Engineer: The target is a fibronectin type III-like domain-containing protein from Cellulomonas: MTTTHSPAAPGSEPGWTTWRYDDAYQVLAAEADAVRLEVDVTNTGPRRGTATVEVYLEAEPVDGLDRPERWLAGHTTVTAESGTRTAATVRLPRRTFEVWDASRRRWTTPPVRYRARIGRSVRELPLTVEVVPLGVPTARLGGAGTGRARR

The starting design is a 73-residue minibinder: MEKTIVERLKENGATNSEEIKEFAIEYLEDHIRVTKNKKNKKKLEELLKEVKSFKPDMTDEEIDERILKVLNQ

Modelled complex:
Amino acid sequence: MTTTHSPAAPGSEPGWTTWRYDDAYQVLAAEADAVRLEVDVTNTGPRRGTATVEVYLEAEPVDGLDRPERWLAGHTTVTAESGTRTAATVRLPRRTFEVWDASRRRWTTPPVRYRARIGRSVRELPLTVEVVPLGVPTARLGGAGTGRARR
Amino acid sequence: MEKTIVERLKENGATNSEEIKEFAIEYLEDHIRVTKNKKNKKKLEELLKEVKSFKPDMTDEEIDERILKVLNQ
């Protein structure tokens, strides 16, 4: 067997390929403990390879809550032949949305808008998609005026 | 091991089938609002129609079964 193992920068050796992150959307699944994203990627280079897909979350701020501006919520890899599009599934576990609510003494998902930023690394996140975790409403249905707090 | 949608809604405060229905509707409407994918949107709209048809006397098990049926189509 001929070995071709050599460390090399992408784009400078046979074996590397290039990727385009095409689209992403949340998929509703029977499992309620995670947000699932389908991420479409295309191998735009000349050979089969493996792409990294990282998902970072951003959330609307909450007064008094110290949350990172952006955090890694999930990742996966996907393999595709040259010129082909494939889908990666990335699972964002419920805990990545949760913060400790001291007044209720439990973990809660703040009822705000969340965005997933998706790409190969924290420094290259070309896709943005709003995601909807199955969260805890800020007010129970049937409150004053029968209104429901918006996320 | 993983919780179902109905189990999660109950854990989050739904106390009866009508509250489960109302919370599920709101969740699905939000998801439909944000999704750009036509196939996903159609599946979500089908599920929303199913959930809107739920009767007040359905059991948790019946609700879960009907939701799963649509998801698995």
């Amino acid at each position: 067997m001929t070995t071709t193992h050599s460390p090399a920068a992408p784009g400078s050796e046979p074996g590397w390929t290039t990727w385009r992150y095409d689209d992403a959307y949340q998929v509703l699944a029977a499992e309620a403990d995670a947000v699932r994203l389908e991420v479409d990627v295309t191998n735009t280079g000349p050979r089969r390879g493996t792409a990294t897909v990282e998902v970072y979350l951003e959330a609307e701020p909450v007064d008094g809550l110290d949350r990172p501006e952006r955090w890694l919520a999930g990742h996966t890899t996907v393999t595709a032949e040259s010129g082909t599009r494939t889908a990666a599934t990335v699972r964002l576990p419920r805990r990545t949305f949760e913060v400790w609510d001291a007044s209720r003494r439990r973990w809660t998902t703040p009822p705000v808008r969340y965005r997933a930023r998706i790409g190969r690394s924290v420094r290259e996140l070309p896709l943005t998609v709003e995601v909807v975790p199955l969260g805890v409403p800020t007010a129970r249905l049937g409150g004053a005026g029968t209104g429901r707090a918006r996320r | 091991m993983e919780k179902t949608i109905v189990e999660r809604l109950k854990e989050n405060g739904a106390t009866n089938s009508e509250e489960i229905k109302e919370f599920a509707i709101e969740y699905l409407e939000d998801h439909i609002r944000v999704t750009k994918n036509k196939k996903n949107k159609k599946k979500l709209e089908e599920l929303l129609k199913e959930v809107k048809s739920f009767k007040p006397d359905m059991t948790d098990e019946e609700i879960d079964e009907r939701i799963l049926k649509v998801l698995n189509q």

How does it sit?

Analyst: Every structure and outcome here is a prediction, with no measured affinity behind it. The binder has four helices. On the first, R8 and E11 form salt bridges with target D33 and R94. On the second, Y27 lies against target L28, V132 and L134, while H31 hydrogen-bonds to the backbone of target Q26. Binder L44, L68 and L71, on the last two helices, meet target L28 or A30.

Engineer: What does K3S+E11N+H31A do?

Analyst: It is inferior by the score. No reliable pose emerges, so only the old contacts offer clues. The swaps remove E11's charge and H31's hydrogen-bonding ring, and alter K3, whose backbone pairs with target A32.

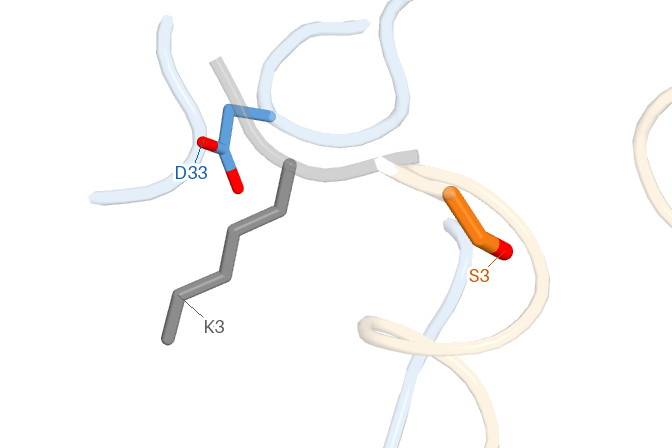
K3S near target D33, overlaid on the earlier pose, with the old side chain gray, the new orange and target residues blue. Dashes in these pictures mark polar contacts in a single prediction; the discussion ignores those that don't recur across predictions.

Engineer: And E19W+Y27H+L68W?

Analyst: This variant is far less likely to bind, by the model, and its placement is uncertain. Binder E19 can no longer pair with target R140, Y27 becomes a smaller ring in a hydrophobic patch, and tryptophan may crowd target A30.

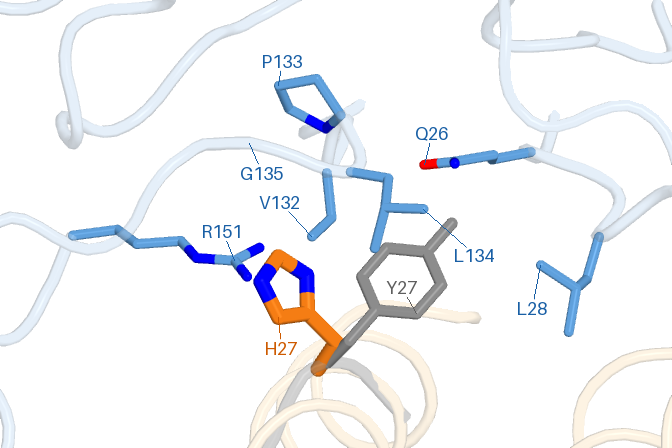
Y27H on the earlier pose, near target L28, V132 and L134.

Engineer: What about E46K alone?

Analyst: It is about level by the score. Neither side chain keeps contact with the target from this spot on helix 3, which probably makes the charge reversal harmless.

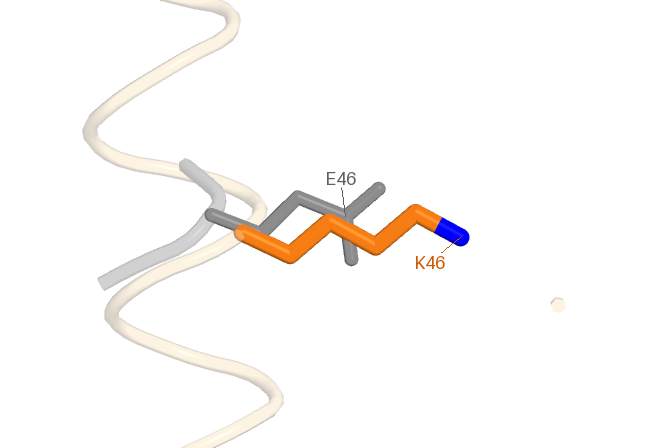
E46K, with no target residue close enough to draw.

Engineer: How does K3Y+E26W+L71A fare?

Analyst: It is predicted to destabilize the complex greatly, leaving no trustworthy pose. Binder E26 has no lasting contact to lose, but alanine at 71 would offer target L28 and A30 less surface. The two new rings could also contribute.

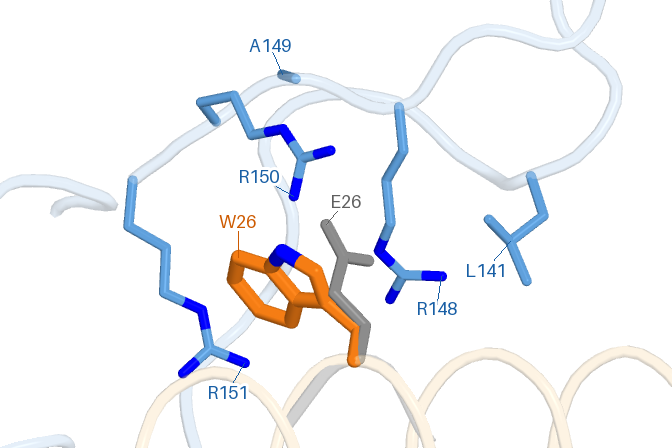
E26W on the earlier pose, near target L141 and R148.

Engineer: And D30A?

Analyst: The score hardly moves. Alanine touches target V132 as aspartate does, suggesting that this helix 2 carboxylate adds little.

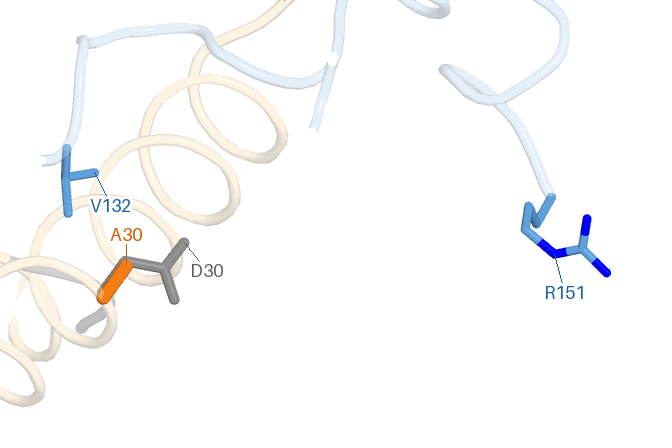
D30A beside target V132 and R151.

Engineer: What comes of E11T+E26Y+L71F?

Analyst: It is about as likely to bind, by the model, so the starting design stays. Binder Y26 reaches target L141, and F71 spreads over target L28, A29 and A30. Position 11 loses its salt bridge, and binder contacts with target Y25 disappear. Gains and losses may cancel.

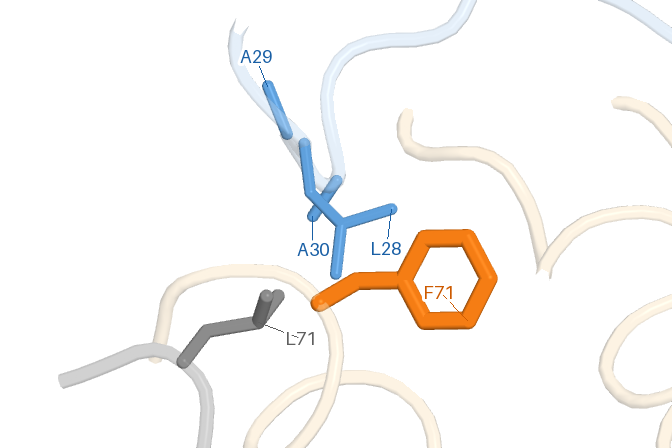
L71F by target L28, A29 and A30, with the old binder laid onto the new pose.

Engineer: And E19L+E22D+Y27R?

Analyst: That is far inferior by the score, with no dependable pose. Binder E22 has no persistent contact, but E19 again loses its charge, and arginine seems ill suited to Y27's nonpolar surroundings.

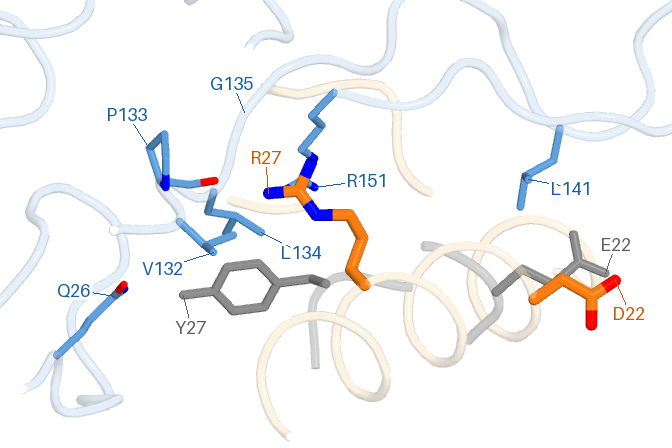
Y27R and E22D on the earlier pose, near target V132, L134 and L141.

Engineer: How about D30E+H31L+N40Q?

Analyst: It is predicted to stabilize the complex substantially and becomes the working design. Binder L31 gives up histidine's hydrogen bond but touches target V132 as well as Q26 and L28, plausibly filling the hydrophobic patch better. E30 reaches target L141, despite nearing like-charged target E130, and Q40 preserves asparagine's contacts. Binder Y27 also gains hydrogen bonds to target Q26 and the V132 backbone. No swap can take sole credit.

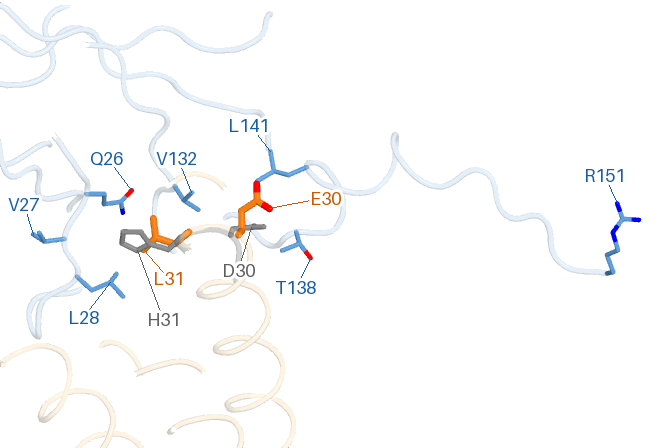
H31L and D30E among target Q26, L28, V132 and L141.

Engineer: What does E2A+N12D+E46K do on that background?

Analyst: It is superior by the score, and all three swaps carry forward. Binder A2 still touches target E31 without glutamate's like charge, and D12 forms a salt bridge with target R94 as the pose shifts. K46 remains out of contact, so the other two are likelier causes.

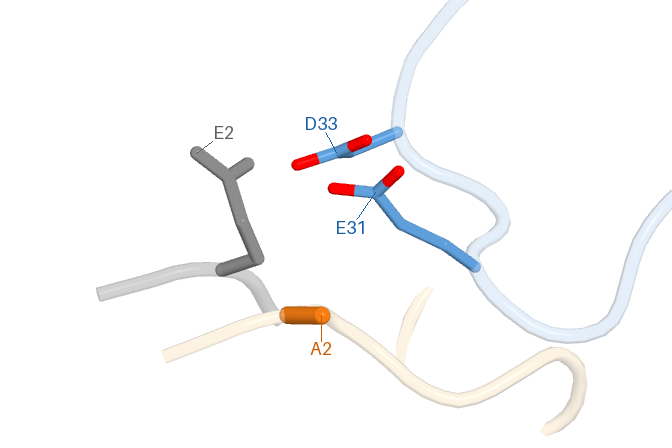
E2A beside target E31 and D33.

Engineer: And E11V+L44F+L47I?

Analyst: By the model, it is less likely to bind. Binder V11 meets target G135 and P137 instead of grazing R94, F44 moves from target L28 to V27, and I47 settles against target L28. The shifted pose loses binder K3's backbone bond to target A32, perhaps outweighing the new packing.

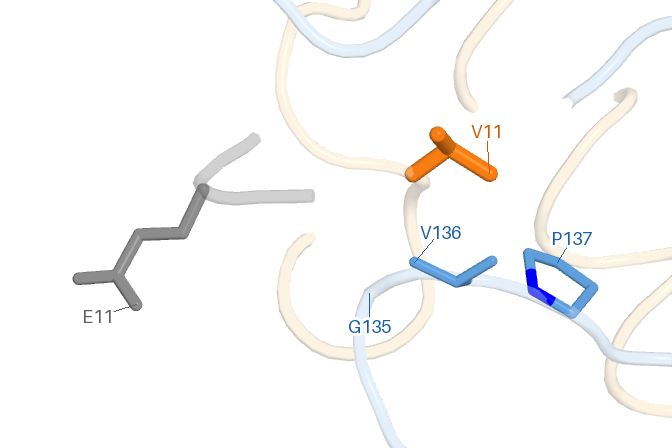
E11V by target G135, V136 and P137, with the old binder laid onto the new pose.

Engineer: What about A2S+E11M+F23Y?

Analyst: The prediction is a strongly destabilized complex. Binder Y23 gains a hydrogen bond to the target V136 backbone, but S2 leaves target E31 and M11 only brushes target A32 and R94. Binder K3's backbone bond goes too, suggesting a loosened N-terminus.

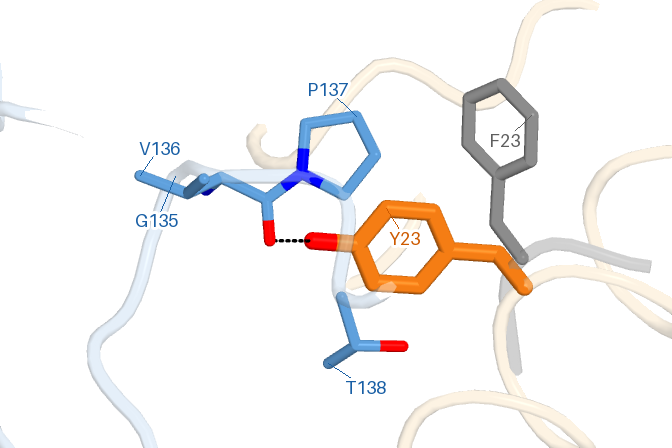
F23Y near target V136, P137 and T138.

Engineer: And E30I+L31F+L47E?

Analyst: By the score it is far inferior, and its pose is unresolved. Phenylalanine may be too bulky where binder L31 fits, and E47 would put charge near target L28. Any relief from removing binder E30's charge beside target E130 is insufficient.

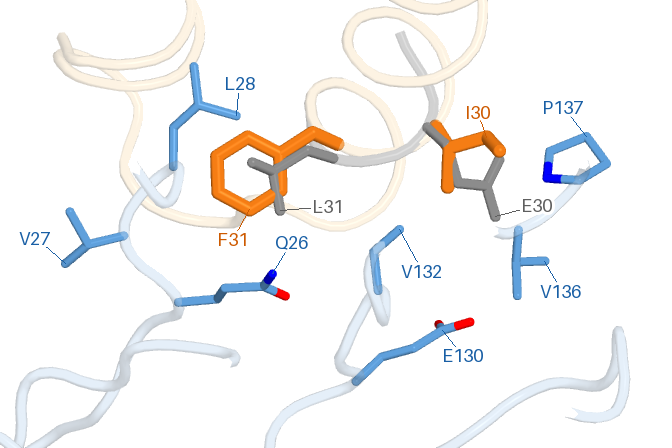
L31F and E30I near target Q26, L28, E130 and V132.

Engineer: What does I5M do?

Analyst: It is more likely to bind, by the model, and joins the working design. Isoleucine on helix 1 touches only target A32, whereas the longer, flexible methionine also reaches target L134. Nearby, binder R8 gains a salt bridge with target D33 and a hydrogen bond to the L134 backbone. Better packing may help position that arginine.

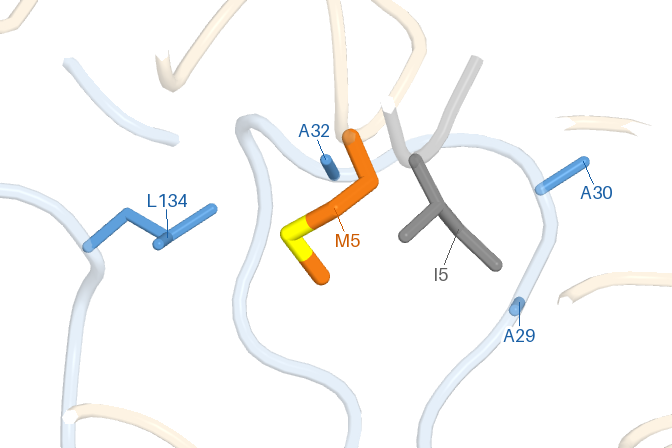
I5M among target A29, A30, A32 and L134.

Engineer: How does R8S+N37R+L71V compare?

Analyst: It is predicted to destabilize the complex severely. Binder S8 bonds to the target A32 backbone but loses the bridge to target D33. R37 gains a bridge to target D23 while approaching like-charged target R85, and V71 keeps leucine's partners. The pose shifts and binder Y27 loses both hydrogen bonds, which may add to the cost.

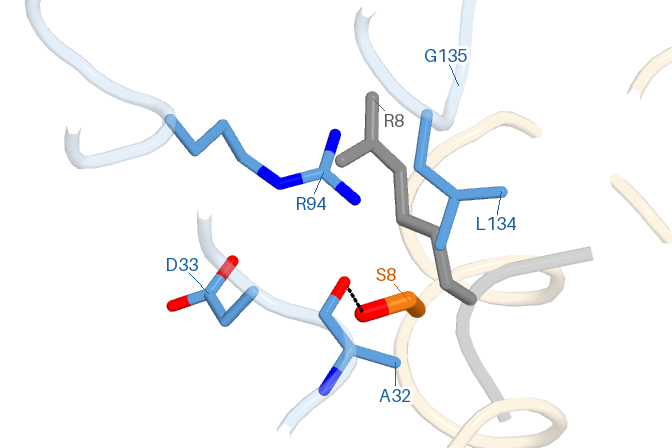
R8S near target A32, D33, R94 and L134.

Engineer: And R8Y+I25D+L31F?

Analyst: It too is far inferior by the score. Binder Y8 touches target D33 without a salt bridge and loses target L134. F31 trades target V132 for V27, while position 25 stays out of contact. Both rings seem to draw the binder off the target's V132 to L134 stretch.

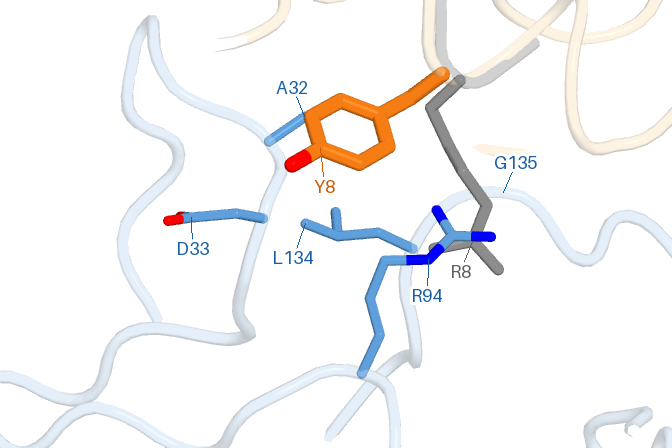
R8Y beside target D33, R94 and L134.

Engineer: What about K3W+E22D+R33Q?

Analyst: The model makes it much less likely to bind. In a shifted pose, none of the new residues holds a contact. Binder K3's bond to target A32 and R33's bridge to target E130 both vanish, probably mattering more than E22's faint touch on target R148.

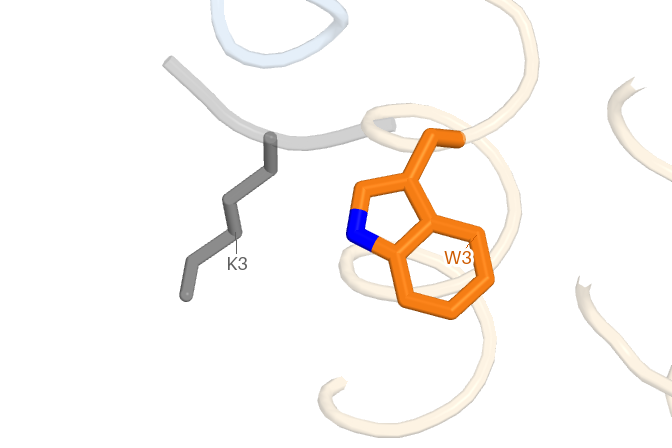
K3W with the old binder laid onto the new pose and no target residue close enough to draw.

Engineer: And E11R?

Analyst: A large destabilization of the complex is predicted. The salt bridge with target R94 becomes a meeting of positive charges, the pose moves, and binder A2 and K3 lose their contacts. Since an earlier variant with threonine here holds level, repulsion probably matters beyond the lost bridge.

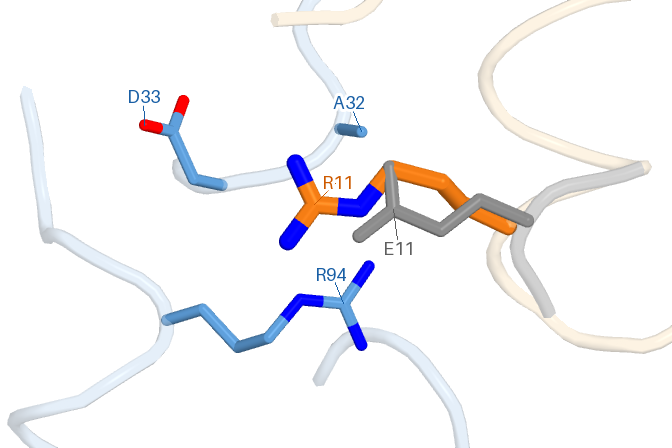
E11R by target A32, D33 and R94, with the old binder laid onto the new pose.

Engineer: Which design is best overall?

Analyst: The one carrying E2A+I5M+N12D+D30E+H31L+N40Q+E46K, far superior to the start by the score and with a confidently predicted interface: MAKTMVERLKEDGATNSEEIKEFAIEYLEELIRVTKNKKQKKKLEKLLKEVKSFKPDMTDEEIDERILKVLNQ

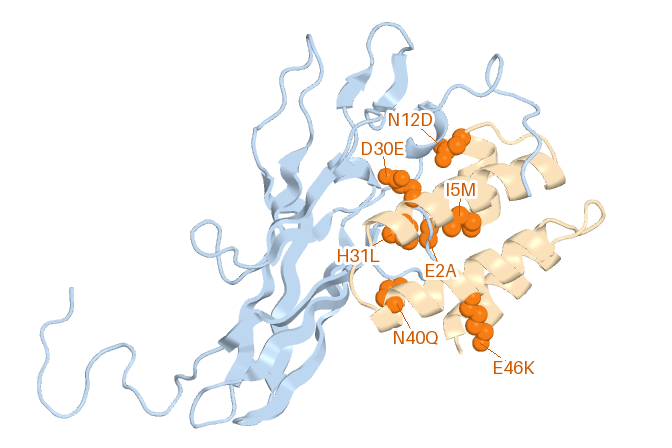
The final complex, with the target pale blue, the binder pale orange and side chains differing from the start as orange spheres.

Engineer: What does this target want from a binder?

Analyst: The predictions favor hydrophobic cover for target L28, V132 and L134, supplied by binder M5, L31, L44, L71 and Y27, a ring that can also hydrogen-bond. Around that patch they favor complementary charges, with binder R8 facing target D33, E11 facing target R94 and R33 facing target E130. They also favor a small, uncharged binder residue 2 beside target E31, and hydrogen bonds from binder K3 and Q40 to the target backbone at A32 and Q26.

They argue against positive charge at binder position 11 and, more tentatively, against replacing R8 or Y27 or putting bulky rings at 3 or 31. Only the swaps at 5 and 11 show an effect in isolation, so the other preferences are inferences from combined changes and contacts.